Student: The target is bacterial ribosome-binding factor A.

Target sequence: MSQRVQRVSELVKRELSMVLERHYRMDNAILTVHEVRATPDLKQCFAYVGIISTAGNEESIIEKLNKQRGAIQREVHKRIVMKNSPQIFFRLDKSVERGVKILNAIDNLPPPADPLPEGEEEPEMK

Starting minibinder: QSEEEREEMIEIPKELEEMLDNLLEYIENGNFDEARKVLRELMRKGSKYFGKEMQEILRKIMRFLQ

Computed backbone of the complex, before any changes:
């Protein structure tokens, strides 16, 4: 993985987030770009979007974004100095939501036996 | 042609999300041996796909399971 691929990914993430917020806002949903991954040849980017929606239409929203890729790419490309602008493909990303759900489940488990904070006993072989 | 590469990049994140669902189920059921196995795979496979926020979450889960 080159530092150039990482820089392009971060740049596209920033500009894409601004474009979506300004021009593709939805009344019933909040869109968050969690991550952008550019391919090594810099011709394609995959944007992983988290969606908080009151209507449960997250997949439909992603489909609409992908249908509008051309217009979104033009808006993003206006702000990026590149000879070849990457194509942008949107994916629904539920991983952060899932991760938080796991942390909440952990918090609701019965506590283990209290570990001694000092641990003055020598480490046992275990 | 890079169409197969594009499809592969889409499928890997779906796999990672399914592994998170499995991890949740294992933790809720007290199956911590399997939870550790899935978490190690998540961290290995997801290192290039997860952002900083998700990596922090996985680290917290690892501390619990250790």

All structures and effects on binding here are computed predictions, not measurements.

How would you describe the impact of the binder edit M9Y?

Tutor: Negligible, by prediction. M9 lies against the target's R37 and F46, whereas the tyrosine finds no steady partner and the pose shifts. The starting design remains the baseline.

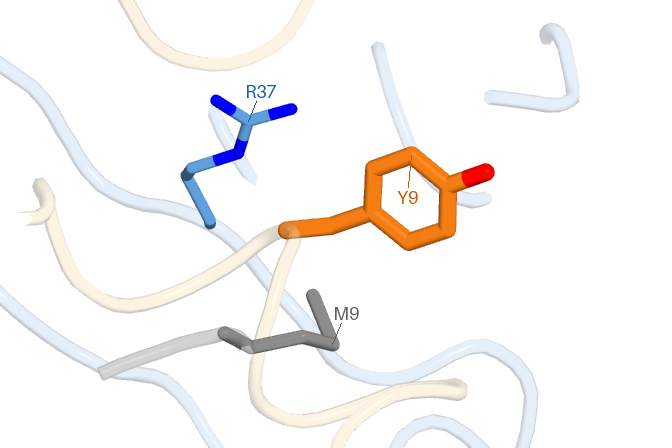
M9Y near target R37, with the old binder overlaid on the new pose, the old side chain gray, the new orange and the target blue. In every panel, a dashed line is a polar contact in that particular model; the discussion ignores those that don't recur across predictions.

Student: Is the candidate with E8K, M9Y, I10L and E17L a stronger binder?

Tutor: Yes, it is predicted stronger and becomes the baseline. L17 gives up a salt bridge to target R98 but rests against K94, S95 and R98, and may relieve repulsion from target D93. In a shifted pose, Y9 meets target F46, while K8 and L10 make little contact. No single edit can take the credit.

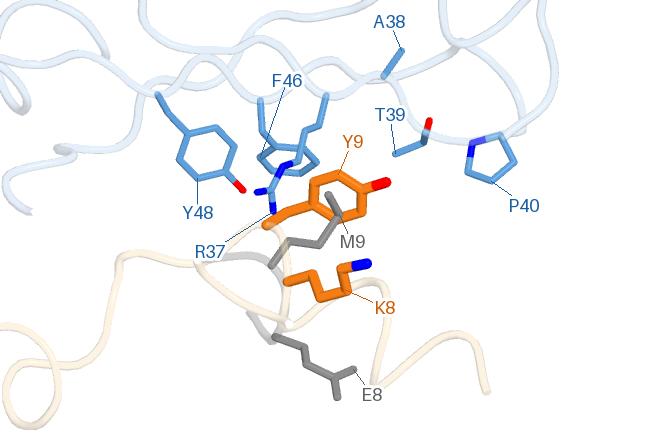
M9Y and E8K near target R37, F46 and Y48.

Student: Is the interaction likely to be reinforced by G51T, I57L and K60R?

Tutor: Yes, a gain is predicted, and all three carry forward. Where glycine offers no side chain, T51 nestles against the target's H34, E35 and Y48 and hydrogen-bonds to D93. L57 also reaches target V96, and R60 keeps target L103. Filling that space at 51 plausibly helps, though the edits come together.

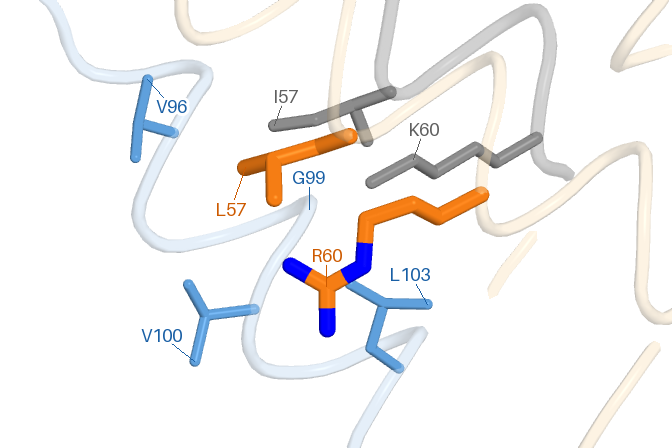
I57L and K60R near target V96, G99 and L103.

Student: What impact do K8F, I27Y and K48W have?

Tutor: Strongly negative, by prediction. No reliable binding arrangement emerges. Baseline I27 touches the target's I106 and L109, where tyrosine may be too bulky, but any of the three aromatics could be responsible.

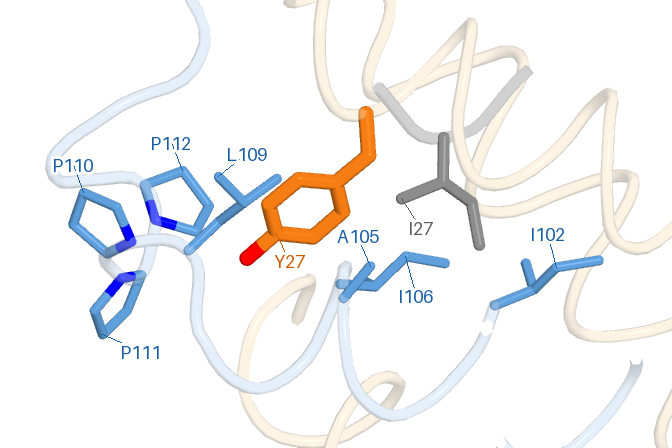
I27Y near target I106 and L109.

Student: Does the candidate with L17Q, I27L, M54F and R60K bind more strongly?

Tutor: No, it is predicted far weaker and cannot be placed with confidence. M54 fits against the target helix at S95, V96 and G99, where a rigid ring may not. Glutamine also makes the binder's contact at 17 more polar.

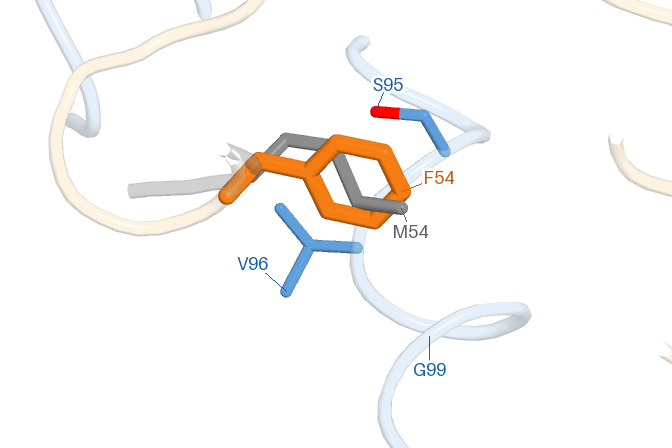
M54F overlaid on the earlier pose, near target S95, V96 and G99.

Student: Would L17E, D21E, F32D and T51G reinforce the interaction?

Tutor: No, it is expected to be badly undermined, with no dependable pose. Acids replace the nonpolar side chains facing the target's S95 and L109, and the threonine's hydrogen bond to target D93 is no longer possible. Each change could contribute.

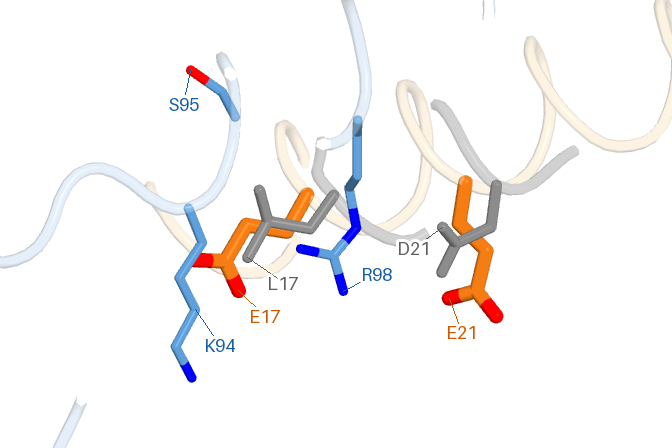
L17E and D21E overlaid on the earlier pose, near target K94, S95 and R98.

Student: How do K8E, Y9A, L10I and T51G affect binding?

Tutor: Very negatively, the prediction says. Binder residues 8 to 10 lose their backbone hydrogen bonds to the target's strands at R37, Y48 and R91, and G51 only grazes target E35. Two footholds seem to go at once.

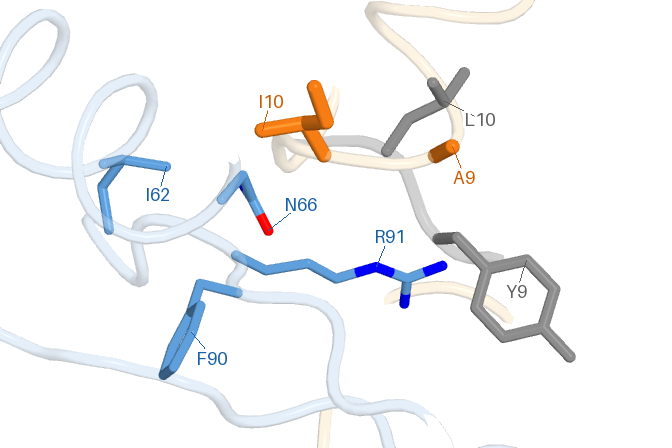
Y9A and L10I near target I62 and R91, with the old binder overlaid on the new pose.

Student: Is the I61Y candidate a stronger binder?

Tutor: No, it is predicted much weaker, without a trustworthy pose. I61 sits among the target's I102, L103 and I106, a greasy patch that probably cannot accommodate a larger ring with a polar tip.

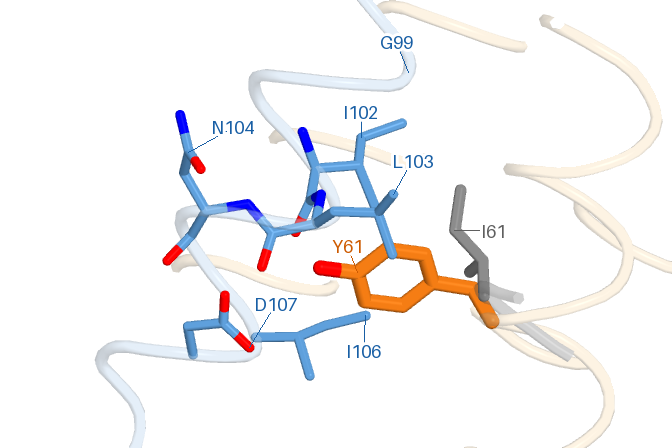
I61Y overlaid on the earlier pose, near target I102, L103 and I106.

Student: Is M54R likely to reinforce the interaction?

Tutor: No, a severe loss is predicted, and the binder's placement becomes uncertain. Methionine covers the target's S95, V96 and G99. Arginine would presumably bury a charge there, which is costly without a partner.

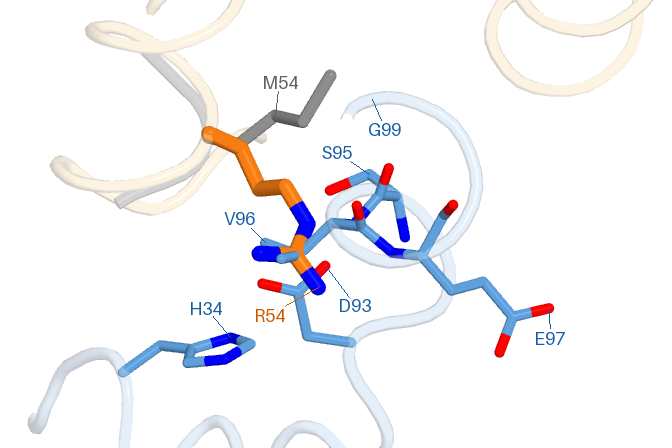
M54R overlaid on the earlier pose, near target S95, V96 and G99.

Student: How would you describe the impact of L20D, L57A and R60F?

Tutor: Sharply negative in the prediction, with no convincing complex. The two leucines cover the target helix, L20 at S95, R98 and I102, and L57 at V96, G99 and L103. Charging one and shortening the other probably strips away central hydrophobic packing. The share of R60F is unclear.

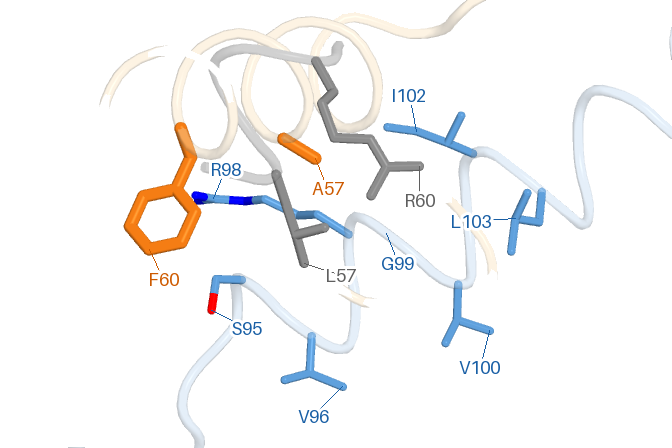
L57A and R60F near target V96, G99 and L103.

Student: Do L10I, D21Y, L24S and F50L make a stronger binder?

Tutor: No, a far weaker one is expected, and its pose is unresolved. D21Y removes the charge that pairs with target R98, and serine is probably too small and polar to replace L24 against target K101 and I102. The four effects cannot be separated.

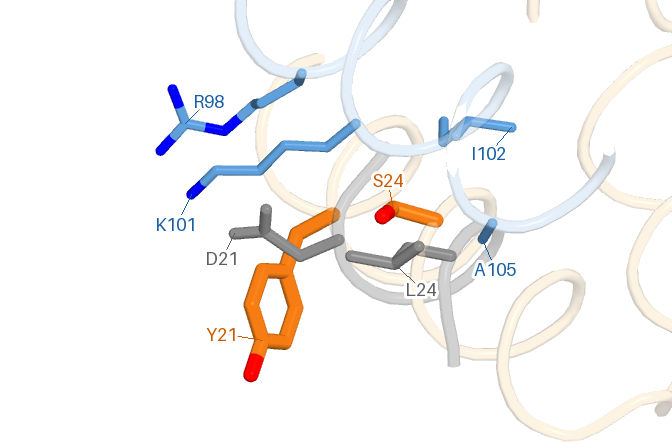
L24S and D21Y overlaid on the earlier pose, near target R98, K101 and I102.

Student: Is the interaction likely to be reinforced by E53P?

Tutor: Yes, greatly, according to the prediction, and this becomes the baseline. Glutamate touches the target's H34 and V96, and proline only H34, so contacts don't explain the gain. Position 53 lies near the start of the binder's fourth helix, where proline may steady the backbone.

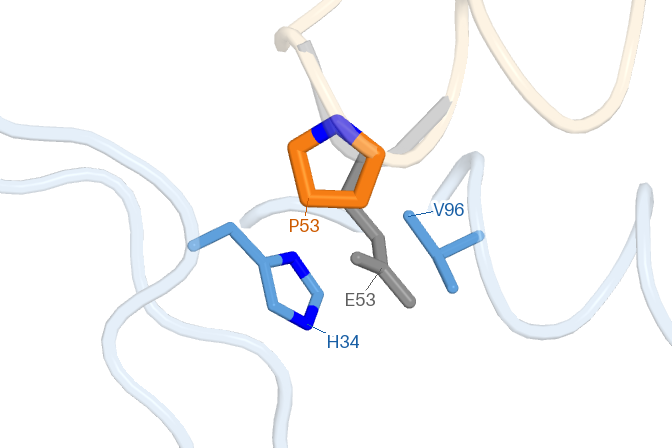
E53P near target H34 and V96.

Student: What does Y9R do to binding?

Tutor: The predicted effect is very negative. Y9 lies against the target's R37, A38, T39 and F46 and hydrogen-bonds to the A38 backbone. Arginine keeps only a backbone bond to target Y48, and its charge may sit poorly beside R37.

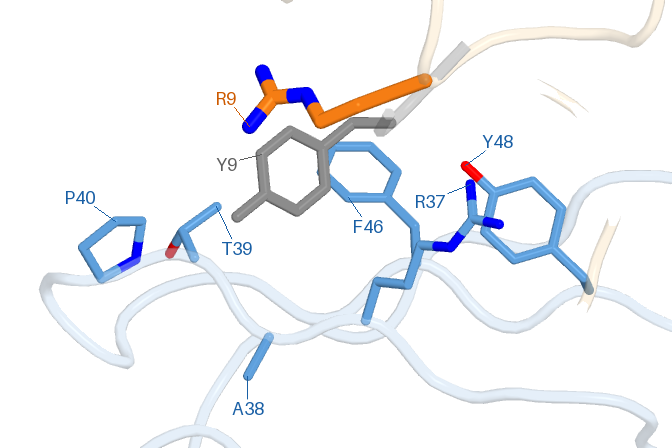
Y9R near target R37, A38 and F46.

Student: Is the candidate with Y9L, L10I and L17E stronger?

Tutor: No, it is modelled as far weaker. L9 moves to the target's I62 and E63, and binder K8 loses its backbone bonds to the strands. E17 keeps only target R98, suggesting a poorer fit there too.

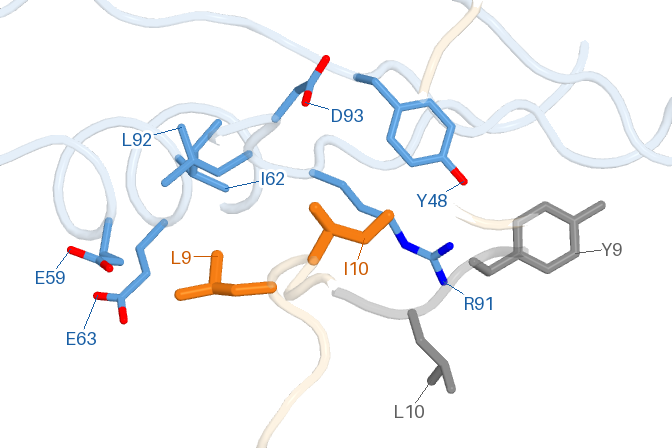
Y9L and L10I near target Y48, I62 and E63, with the old binder overlaid on the new pose.

Student: Would Y9L alone reinforce the interaction?

Tutor: No, it is predicted to undermine it, though less severely. Leucine retains contact with target F46 and backbone bonds to Y48 and R91, but loses R37, A38 and T39. A nonpolar side chain apparently does only part of tyrosine's job.

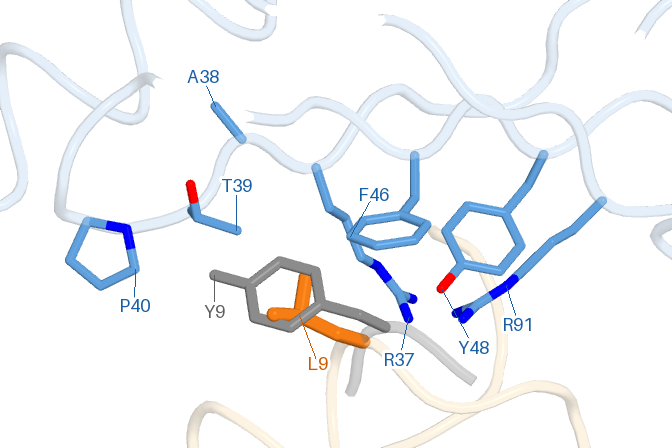
Y9L near target A38, F46 and Y48.

Student: What is the impact of E11A, K52R and R60E?

Tutor: Negligible, as computed, so the baseline stays. A11 largely lets go of target R91, while R52 adds a salt bridge to target E10 and keeps its backbone bond to E35. E60 still touches target L103. These positions seem tolerant, although opposing effects could cancel.

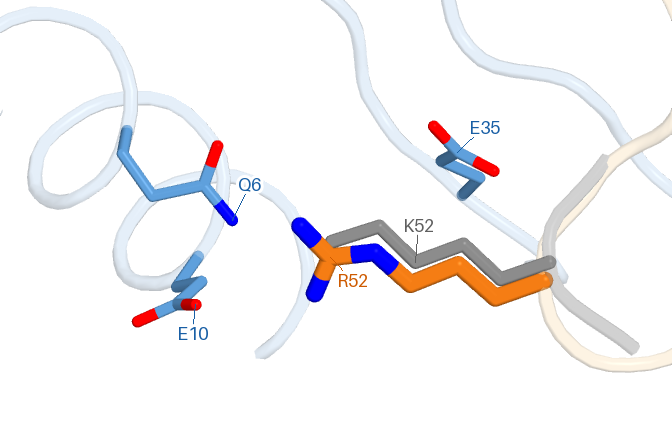
K52R near target E10 and E35.

Student: Is the candidate with L20W, M54H and L57W a stronger binder?

Tutor: No, predicted binding is far weaker, with no settled pose. All three original side chains press against the target helix between S95 and L103. Bulky, rigid rings probably crowd that close fit.

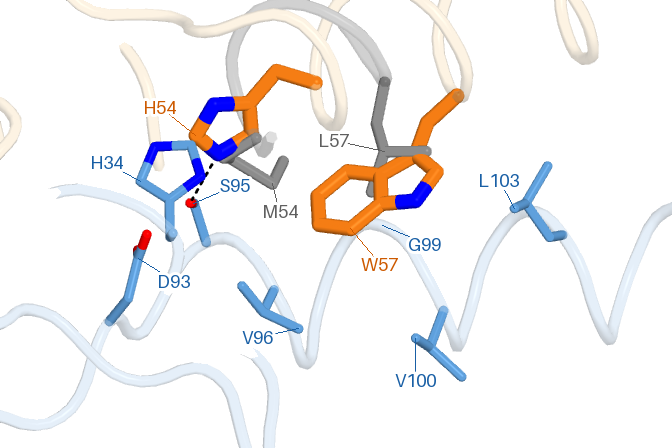
L57W and M54H near target V96, G99 and L103.

Student: Are K8Q, Y9R and E11D likely to reinforce the interaction?

Tutor: No, a large loss is predicted. D11 gains a salt bridge to target R91, but Q8 loses a backbone bond to target R37, and R9 misses the target's R37, A38 and T39. Given its effect alone, Y9R is the likeliest cause.

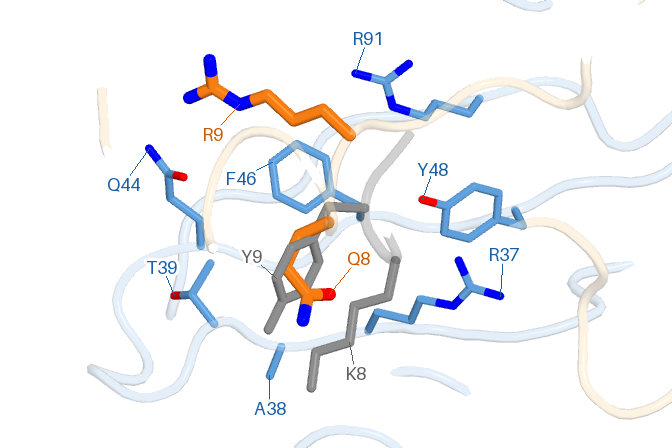
Y9R and K8Q near target R37, F46 and Y48.

Student: Which design comes out best, and what does this target want?

Tutor: The best carries E8K, M9Y, I10L, E17L, G51T, E53P, I57L and K60R. It is predicted to bind far better than the start, with a confidently modelled interface.

Final sequence: QSEEEREKYLEIPKELLEMLDNLLEYIENGNFDEARKVLRELMRKGSKYFTKPMQELLRRIMRFLQ

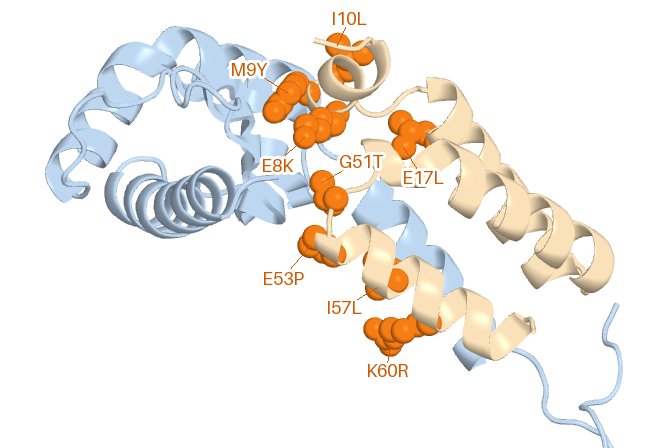
The final complex, with the target pale blue, the binder pale orange and changed side chains as orange spheres.

Tutor: The predictions favor covering two surfaces. Along the target's S95 to I106 helix, they favor nonpolar, nonaromatic side chains at binder positions 17, 20, 24, 54, 57 and 61, with D21 pairing with target R98. Single edits support this at 54 and 61, while the rest is inferred from combined edits.

On the target's strands, they favor backbone hydrogen bonds from binder residues 8 to 10 and tyrosine at 9, which makes no difference in the starting design but matters once the other edits are present. They also favor proline at 53 and, less certainly, a small hydrogen-bonding side chain such as threonine at 51.

They argue against adding charge or bulky rings to the hydrophobic core of the interface, shrinking its leucines, or counting on an outlying salt bridge to make up for lost packing.